# Reshaping a nanobody against an SMI1/KNR4 family protein

The target, an SMI1/KNR4 family protein from Actinomycetes (possibly one domain of it): MEEGARSGAEAARRLARTGRAEMLPGLSDAEFDRIEEEFGFAFSDDHRVFLAAGLPVGRPDPHGRPSPWPNWRGPDRDDLRWRLERPVDGVLFDVEHNSFWRREWGPRPAAPAEAVTAARAELATVPQMVPVYAHRYLPAGRGTHGHPVLSIQQTDVIYYGADLPDYVDREFNAAAAPRGWGEEDGEEAEATVPFWRDL

The starting nanobody: QVQLVESGGGLVQPGGSLRLSCAASGFTFSEYEMNWYRQVPGQGLEWVTSIFDGGFAFYADSVKGRFTVSRDNPKSTVSLQMNSLKPEDTGVYYCMAEFIGNPDVEHWGQGTQVTVSS

Here is the predicted structure of the unmutated complex.
């Protein structure tokens, strides 16, 4: 059994034990094929196994928030597309409104719209970030695993777990995760997340 | 102490506008995602809109195109401009702050009443 498959299965088992999510039957191979074709990415091996073991949906939030779980089986495909695009859209917002610019992109165009266009071209090749829960992401990539889970809000990127099982404990099982969020999760991660880790 | 104080609620006719404000103190405002919720009579809380610490905003479908959220980090305020108000927008509006570094840290205001009626 692949290490990514073991990790994804462990994360799903940990989540189910918390009772913090209602677990529907996991995604089938046919459902994965449809999602990956529809949105043009492939899940990492650990993320795929996590979703194949069970599809988490929200239990009622005491504050009435909409479910933070992406519904990969549901009819609202525009919501899924928006969640997939949000990390890049957040960077572009900072380019336009908050003076964000990378030295690697060369000189910044003076006009905000031209800066956004240039940044969008540069961002076309960054790793696709795939929503796990709310604003927490794993990178796409068939055959990959062991990346840290990242919270991404515009260009504010925070490590939320060294891997998927660690993330599940820290987000959903406070008794199992006594330390806070931070840079040490990136140091503990088996794999890195190019571009996003450097923001 | 941490405090969120909403203001700007009131009675307005359908089609009218209101601007809500939420003044924050006791925490580093620029490190928080700000949210608006509303308590509709006979229902639970309903999420209305969120705005990230850097200003990126998103909205519930029921208010898209009519409501605009904004924040002023130096003044530690978040505002909700509500246009084309409908009777179904009636409720108590709460602002809520969620710490970007630890989402378990949440602060809630006491709410401001919005009533849309002829």
């Amino acid at each position: 059994m692949e290490e990514g498959a073991r990790s994804g299965a462990e994360a799903a088992r940990r989540l189910a034990r918390t009772g913090r999510a209602e677990m529907l039957p996991g995604l089938s191979d046919a459902e994965f094929d449809r999602i990956e074709e529809e949105f043009g990415f492939a899940f990492s091996d650990d993320h795929r196994v996590f979703l194949a073991a069970g599809l988490p949906v929200g239990r009622p939030d005491p504050h009435g928030r909409p479910s933070p779980w992406p519904n990969w089986r549901g009819p609202d495909r525009d919501d899924l597309r928006w969640r997939l695009e949000r990390p890049v859209d957040g960077v572009l917002f900072d380019v336009e409104h908050n003076s964000f610019w990378r030295r690697e992109w060369g000189p910044r165009p003076a006009a905000p719209a031209e800066a956004v266009t240039a940044a969008r071209a540069e961002l076309a090749t960054v790793p696709q970030m795939v929503p796990v829960y709310a604003h927490r992401y794993l990178p796409a990539g068939r055959g990959t695993h062991g990346h840290p889970v990242l919270s991404i809000q515009q260009t504010d990127v925070i490590y939320y777990g060294a891997d998927l099982p660690d993330y599940v404990d820290r987000e959903f099982n406070a008794a199992a995760a006594p330390r806070g969020w931070g840079e040490e999760d990136g140091e503990e991660a088996e794999a890195t997340v190019p571009f996003w880790r450097d923001l | 102490q941490v405090q969120l104080v909403e203001s700007g609620g009131g009675l307005v006719q359908p089609g009218g506008s209101l601007r809500l404000s939420c003044a924050a103190s006791g925490f580093t405002f620029s490190e928080y995602e700000m949210n608006w919720y509303r308590q509709v009579p006979g229902q639970g809380l309903e999420w209305v809109t969120s705005i990230f610490d850097g200003g990126f905003a998103f909205y519930a479908d029921s208010v898209k195109g009519r409501f605009t959220v904004s924040r002023d980090n130096p003044k530690s305020t978040v505002s909700l401009q509500m246009n084309s108000l409908k009777p179904e927008d009636t409720g108590v509006y709460y602002c809520m702050a969620e710490f970007i570094g630890n989402p378990d840290v949440e602060h809630w205001g006491q709410g401001t009443q919005v009533t849309v009626s002829s």

The site includes the target's helical residues Trp82, Arg86, Phe93 and Asp94, its strand-and-turn segment from Ser151 to Tyr160, and its loop around His63 and Arg65. The nanobody's CDR2 and CDR3 cover the first two regions, while its framework meets the loop. Numbering runs sequentially along each chain, without an antibody scheme.

All structures and outcomes here are computed rather than measured, so real binding may differ. Each mutant is built on the best design so far and compared with it.

## 1. Phe52 to His, Phe56 to Val

In CDR2, Phe52 rests against the target's Arg86, His135, Gln153 and Gln154, and Phe56 against its Asp89, Phe93 and Gln154. What happens when both shrink?

Prediction: The pair is expected to reduce affinity sharply. The mutant has no dependable placement on the target. Lost nonpolar surface may be responsible, though neither swap can be singled out.

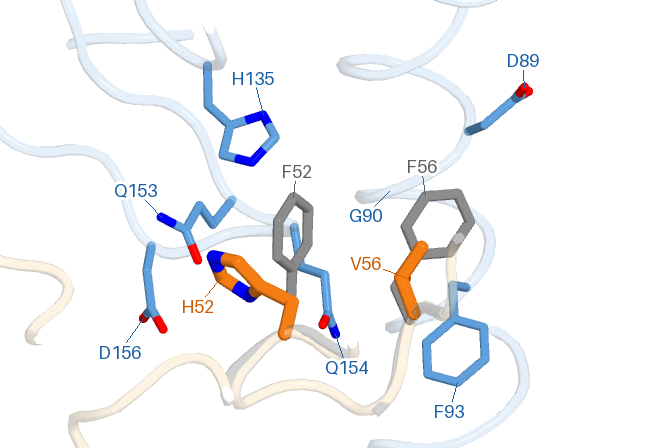
Phe52 to His and Phe56 to Val near the target's Phe93, His135 and Gln154, with old side chains gray, new ones orange and target residues blue. Only one of the repeated predictions is pictured each time, with dashes for its possible hydrogen bonds; the text follows the consensus of the predictions, so the two can differ.

## 2. Phe52 to Tyr, Gly55 to Lys

Gly55 in CDR2 hydrogen-bonds through its backbone to the target's Gln154. Can it take a long side chain while Phe52 gains a hydroxyl?

Prediction: This mutant is predicted to be very harmful. Its position on the target is uncertain, and either addition might crowd the loop.

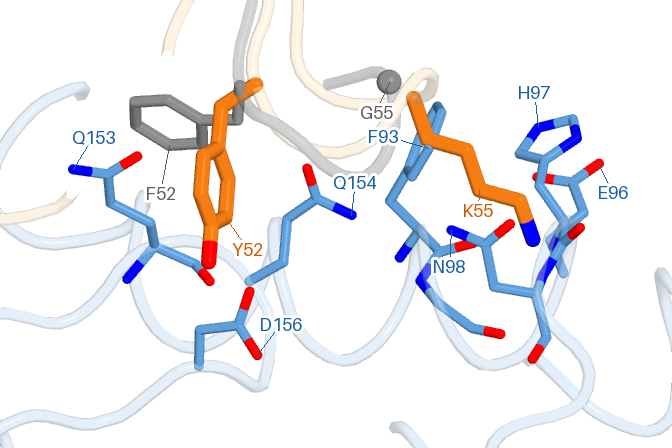
Phe52 to Tyr and Gly55 to Lys, overlaid on the earlier pose near the target's Phe93, Asn98 and Gln154.

## 3. Phe52 to Trp, Gly54 to Ser

The backbone of Gly54, also in CDR2, bonds to the target's Asn98 and Gln154. How does a small side chain here fare alongside a larger ring at 52?

Prediction: A large drop in affinity is expected. No convincing complex emerges, so contacts cannot explain it.

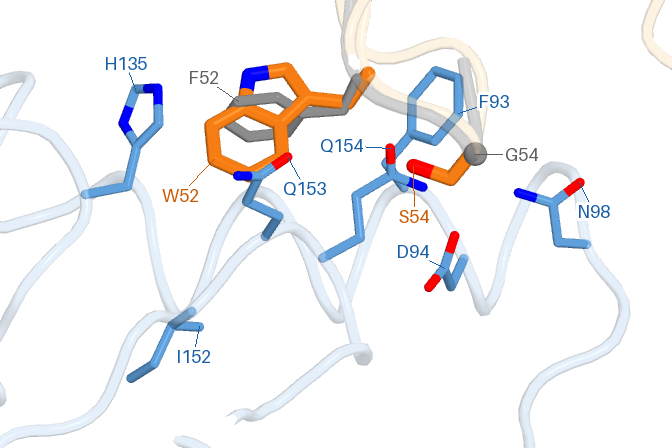
Phe52 to Trp and Gly54 to Ser, overlaid on the earlier pose near the target's Asn98, His135 and Gln154.

## 4. Phe52 to Leu, Gly101 to Lys

Gly101 in CDR3 only grazes the target's Ile158 and Tyr160. What if it becomes lysine while position 52 trades its ring for an aliphatic chain?

Prediction: The combination is predicted to be harmful. The placement is again unreliable. Altering Phe52 is the common thread so far, but it has always come with another swap.

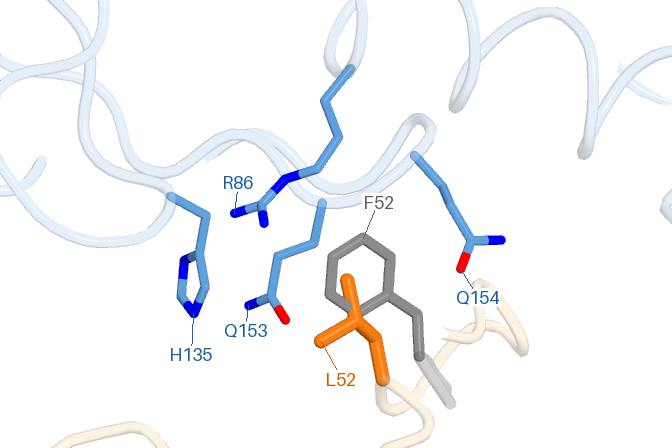
Phe52 to Leu beside the target's Arg86, His135, Gln153 and Gln154.

## 5. Ile100 to Arg

Ile100 in CDR3 lies against the target's Gln153 and Ile158, and its backbone bonds to the target's Tyr160. Does a positive charge belong here?

Prediction: The swap is expected to enhance affinity. Arg100 keeps the packing, forms a salt bridge with the target's Asp156, and hydrogen-bonds to its Ser151 and Arg136. Arginine probably suits this spot because its hydrocarbon stem can stand in for isoleucine while its tip reaches polar partners. Arg100 is carried forward.

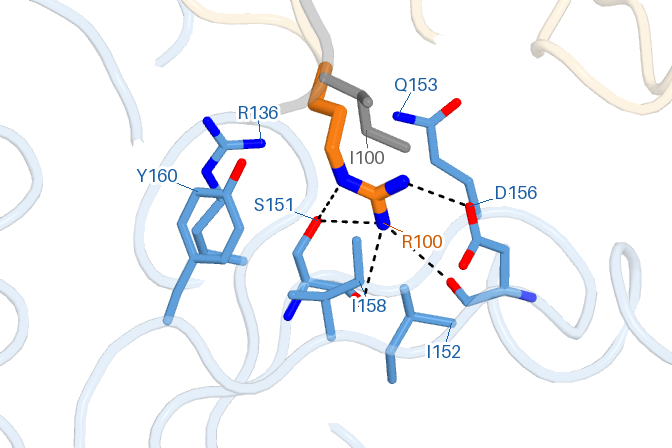
Ile100 to Arg among the target's Arg136, Ser151, Gln153, Asp156 and Ile158.

## 6. Phe52 to Val

The ring of Phe52 sits among the target's His135, Gln153 and Gln154. What does valine do there on its own?

Prediction: Affinity is expected to fall steeply. Val52 merely brushes the target's Arg86, Gln153 and Gln154, and no longer meets its His135. This single swap suggests that the ring fills space valine cannot reach.

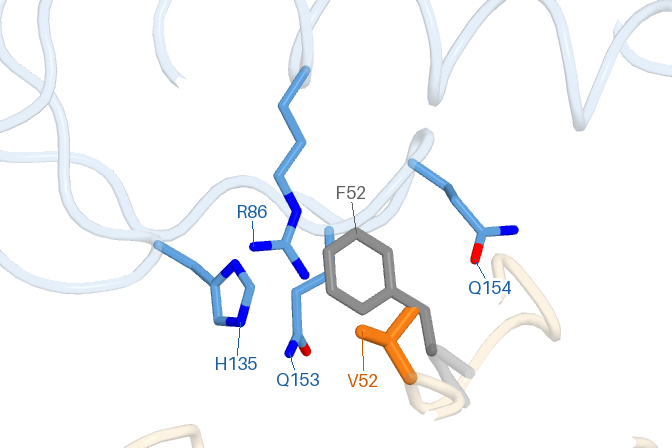
Phe52 to Val beside the target's Arg86, His135, Gln153 and Gln154.

## 7. Phe56 to Thr

Phe56 covers the target's Asp89, Gly90, Phe93 and Gln154, with a backbone bond to the last. Can a small polar residue do that job?

Prediction: Threonine is predicted to be very harmful. It ends up against the target's Trp82, with the original contacts gone. A substantial hydrophobic side chain seems necessary to hold this part of CDR2 in place.

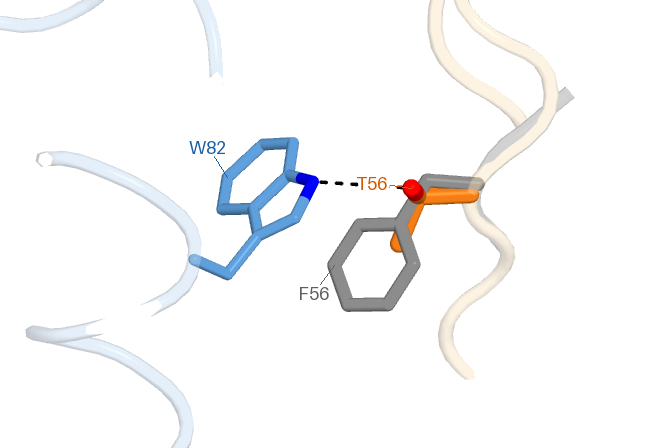
Phe56 to Thr with the target's Trp82.

## 8. Phe56 to Arg, Phe99 to Tyr

Phe56 has the target's acidic Asp89 among its neighbors, while Phe99 in CDR3 hardly reaches the target's Tyr160. What follows from making both more polar?

Prediction: These swaps are expected to reduce affinity. Tyr99 bonds to the target's Asp156, but the nanobody shifts, and Arg56 meets the target's Trp82 and the backbone of its Asp78. Losing the contact with the target's Phe93 may outweigh the new bonds.

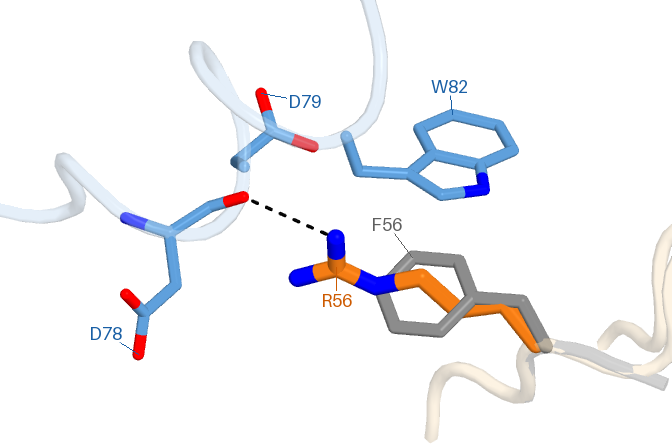
Phe56 to Arg near the target's Asp78, Asp79 and Trp82.

## 9. Gly54 to Tyr

Gly54 holds the target's Asn98 and Gln154 through its backbone alone. Is there room for an aromatic ring?

Prediction: Tyrosine is predicted to be strongly harmful, leaving no trustworthy binding arrangement. A broad, rigid ring may fit poorly here, although no contacts confirm that.

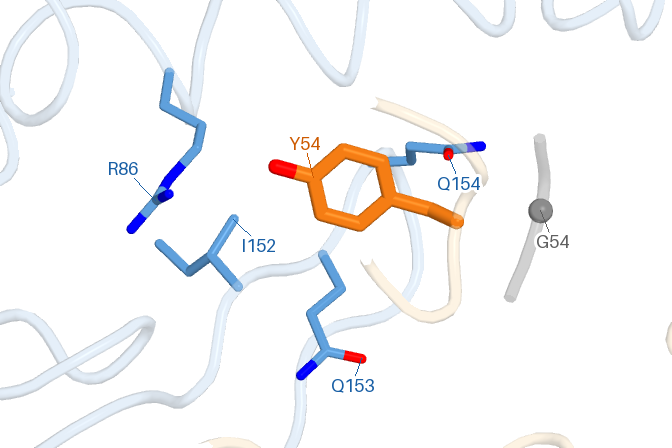
Gly54 to Tyr near the target's Arg86, Ile152, Gln153 and Gln154.

## 10. Gly55 to Glu, Asp104 to Tyr

Gly55 makes its backbone bond to the target's Gln154, and Asp104 in CDR3 forms a salt bridge with the target's Arg20. What comes of replacing both?

Prediction: The mutant is expected to reduce affinity greatly. Glu55 only skims the target's Phe93, and Tyr104 scarcely meets its Arg20. Both polar links disappear, and either loss could matter.

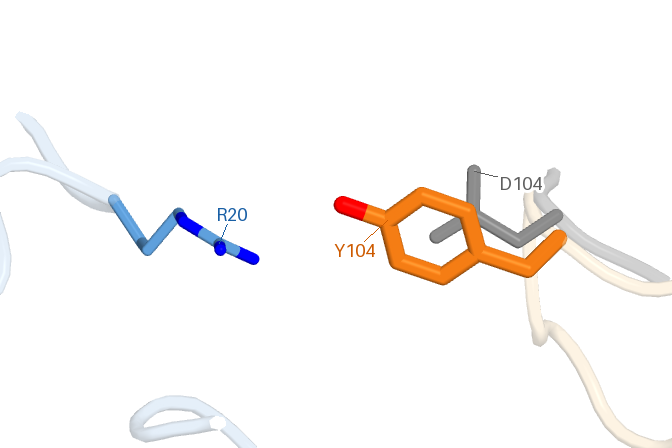
Asp104 to Tyr beside the target's Arg20.

## 11. Arg100 to Trp

Arg100 packs against the target's Gln153 and Ile158 and bonds to its Ser151 and Asp156. Can a large aromatic surface substitute?

Prediction: A severe loss of affinity is expected, with no reliable fit to the target. Tryptophan cannot form the salt bridge, but neither could the original isoleucine, so its bulk probably matters too.

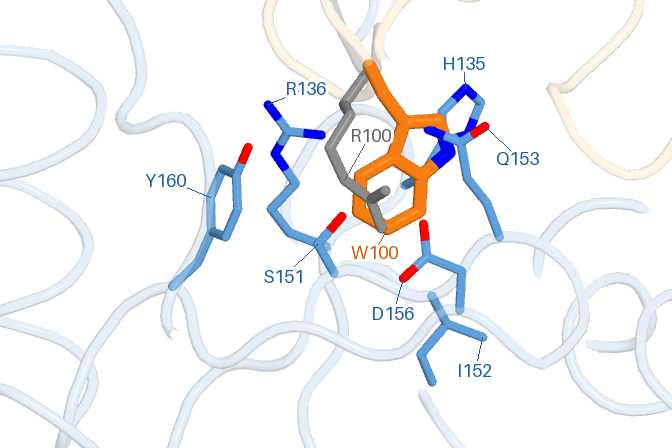
Arg100 to Trp, overlaid on the earlier pose near the target's Ser151, Gln153 and Asp156.

## 12. Glu31 to Gln, Gly55 to Val

Glu31 in CDR1 has no lasting contact with the target, whereas Gly55 bonds to the target's Gln154. What if one loses its charge and the other gains a branched side chain?

Prediction: Together they are predicted to be very harmful. Gln31 stays free. Val55 leans on the target's Phe93, but the backbone bond is lost and the nanobody shifts. Position 55 is the likelier cause, perhaps because the loop needs glycine's flexibility.

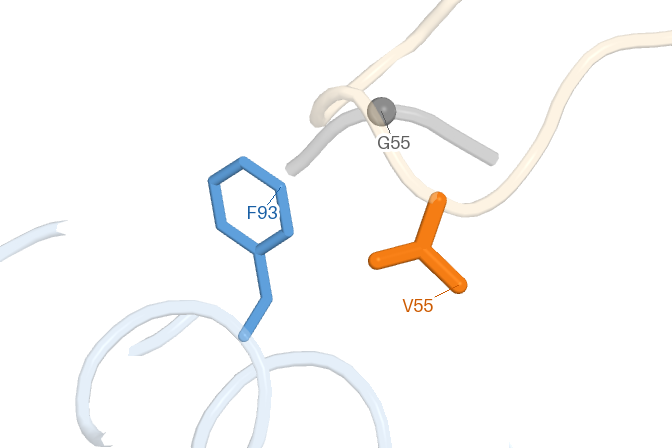
Gly55 to Val beside the target's Phe93.

## 13. Gly54 to Leu

Gly54 still bonds to the target's Asn98 and Gln154. How does a nonpolar chain without a ring behave here?

Prediction: Leucine is predicted to be harmless, but brings no clear gain and is not kept. Both backbone bonds survive, so this position evidently can hold a side chain of suitable shape.

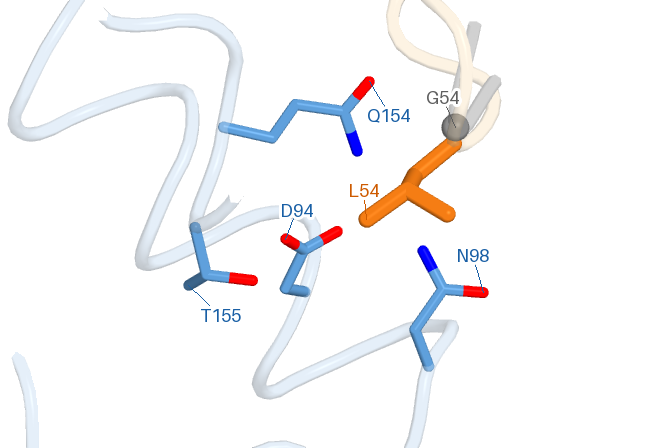
Gly54 to Leu near the target's Asp94, Asn98, Gln154 and Thr155.

## 14. Gly54 to Arg, Phe56 to Ile

Gly54 offers only its backbone to the target's Asn98 and Gln154, while Phe56 spreads over the target's Asp89, Gly90, Phe93 and Gln154. What happens when the first grows and the second shrinks?

Prediction: The pair is predicted to be helpful. Both residues keep their backbone bonds. Arg54 also lies along the target's Asp94, Gln154 and Asp156 and hydrogen-bonds to its Thr155, while Ile56 still covers its Phe93 and Gln154. A flexible cation plausibly suits these acidic surroundings, though the credit cannot be divided. Both swaps are carried forward.

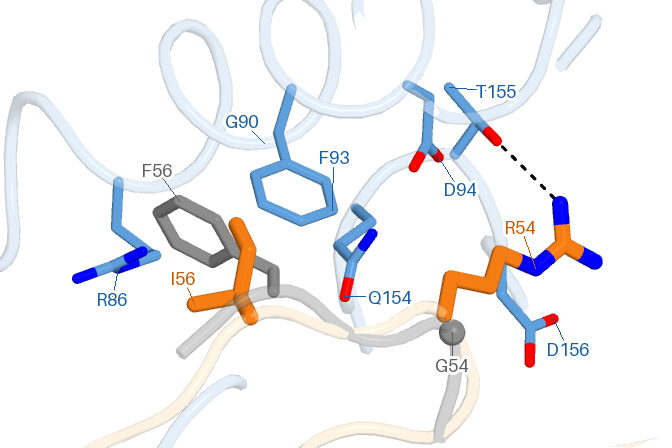
Gly54 to Arg and Phe56 to Ile among the target's Phe93, Asp94, Gln154, Thr155 and Asp156.

## 15. Gly55 to Tyr, Phe99 to Asn

Gly55 retains its bond to the target's Gln154, and Phe99 now rests on the target's Ile158. What is the effect of adding one ring and removing another?

Prediction: Affinity is expected to drop markedly, and the mutant finds no well-defined position. The result fits a need for glycine at 55, without isolating it.

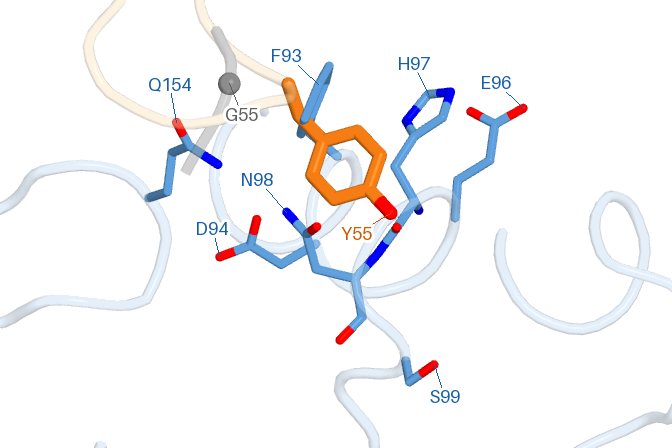
Gly55 to Tyr, overlaid on the earlier pose near the target's Phe93, Asn98 and Gln154.

## 16. Asp53 to His, Phe99 to Lys

Asp53 in CDR2 sits close to the target's Asp156, which carries the same charge, and Phe99 touches the target's Ile158. How do histidine and lysine fare in their places?

Prediction: This mutant is expected to enhance affinity greatly. His53 packs against the target's Asp156 and hydrogen-bonds to it, while Lys99 makes no persistent contact. Turning a repulsion into a bond is the likeliest explanation, although Lys99 may contribute indirectly. Both swaps are carried forward.

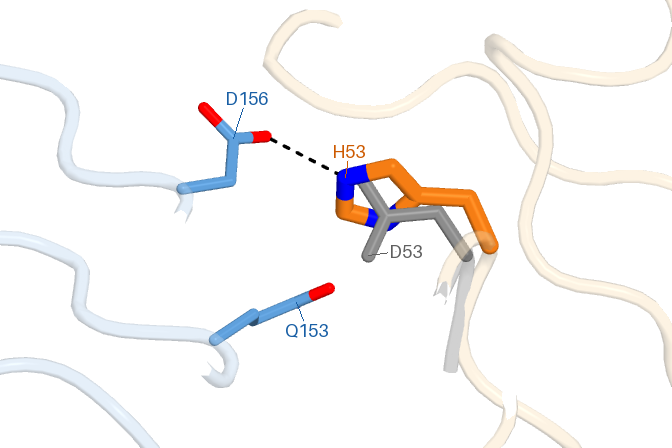
Asp53 to His beside the target's Gln153 and Asp156.

## 17. Asn35 to Asp, Arg54 to Lys

Asn35 in CDR1 hydrogen-bonds to the target's Arg65. Arg54 now forms a salt bridge with the target's Asp94 and bonds to its Thr155. What do these conservative swaps change?

Prediction: They are predicted to be harmless, with affinity about level, and are not kept. Asp35 gains a salt bridge to the target's Arg65, but the nanobody's Glu98 loses its own. Lys54 keeps the backbone bonds while giving up the links to the target's Asp94 and Thr155. Gains and losses may simply cancel.

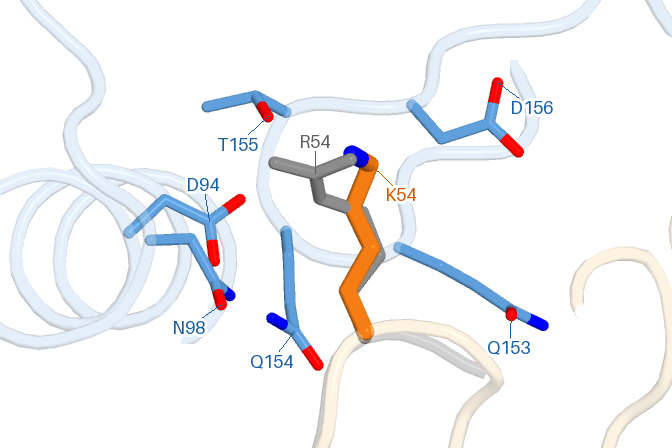
Arg54 to Lys near the target's Asp94, Asn98, Gln154, Thr155 and Asp156.

## 18. Arg54 to Asp, Ile56 to Val

Arg54 pairs with the target's Asp94, and Ile56 rests on the target's Phe93 and Gln154. What does reversing the charge and trimming the hydrophobic chain do?

Prediction: The two swaps are expected to reduce affinity. The nanobody binds differently, with Asp54 bonded to the target's His135 and Arg136, and Val56 against its His135 and Gln153. Repulsion from the acidic patch, weaker packing, or both may displace the loop.

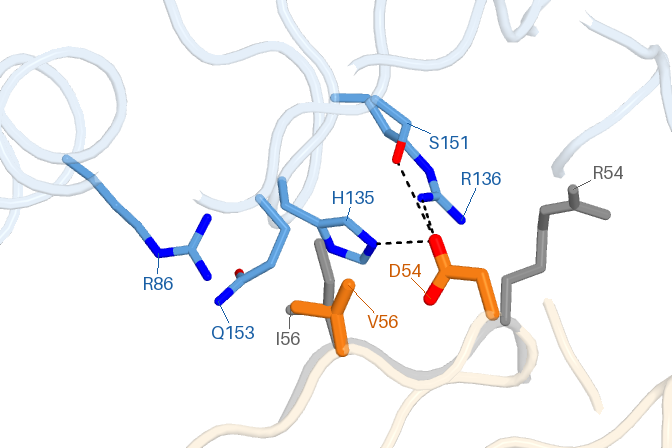
Arg54 to Asp and Ile56 to Val near the target's His135, Arg136 and Gln153.

## What this target wants

The best design overall is mutant 16, which carries His53, Arg54, Ile56, Lys99 and Arg100. It is predicted to bind far better than the start, with a confidently modelled interface.

Its sequence: QVQLVESGGGLVQPGGSLRLSCAASGFTFSEYEMNWYRQVPGQGLEWVTSIFHRGIAFYADSVKGRFTVSRDNPKSTVSLQMNSLKPEDTGVYYCMAEKRGNPDVEHWGQGTQVTVSS

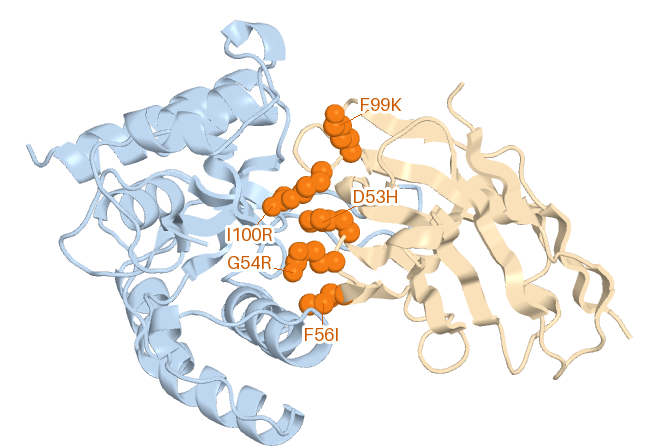
The final complex, with the target pale blue, the nanobody pale orange and the side chains that differ from the start as orange spheres.

The predictions favor a CDR2 whose backbone at 54, 55 and 56 hydrogen-bonds to the target's Gln154. Around it they favor phenylalanine at 52, glycine at 55, and a sizeable hydrophobic residue at 56, isoleucine or phenylalanine, against the target's Phe93. The case for Gly55 rests on paired swaps only.

The target's acidic residues are best met with hydrogen-bond donors and flexible positive side chains: His53 and Arg100 for its Asp156, and Arg54 for its Asp94. The nanobody's Tyr37, Leu45, Trp47 and Glu98 hold the target's loop around His63 and Arg65, though none of them is varied here.

The predictions argue against shrinking Phe52, putting a small polar residue at 56, or placing tyrosine at 54 or tryptophan at 100. With less certainty, they also disfavor any side chain at 55 and negative charge at 53 or 54.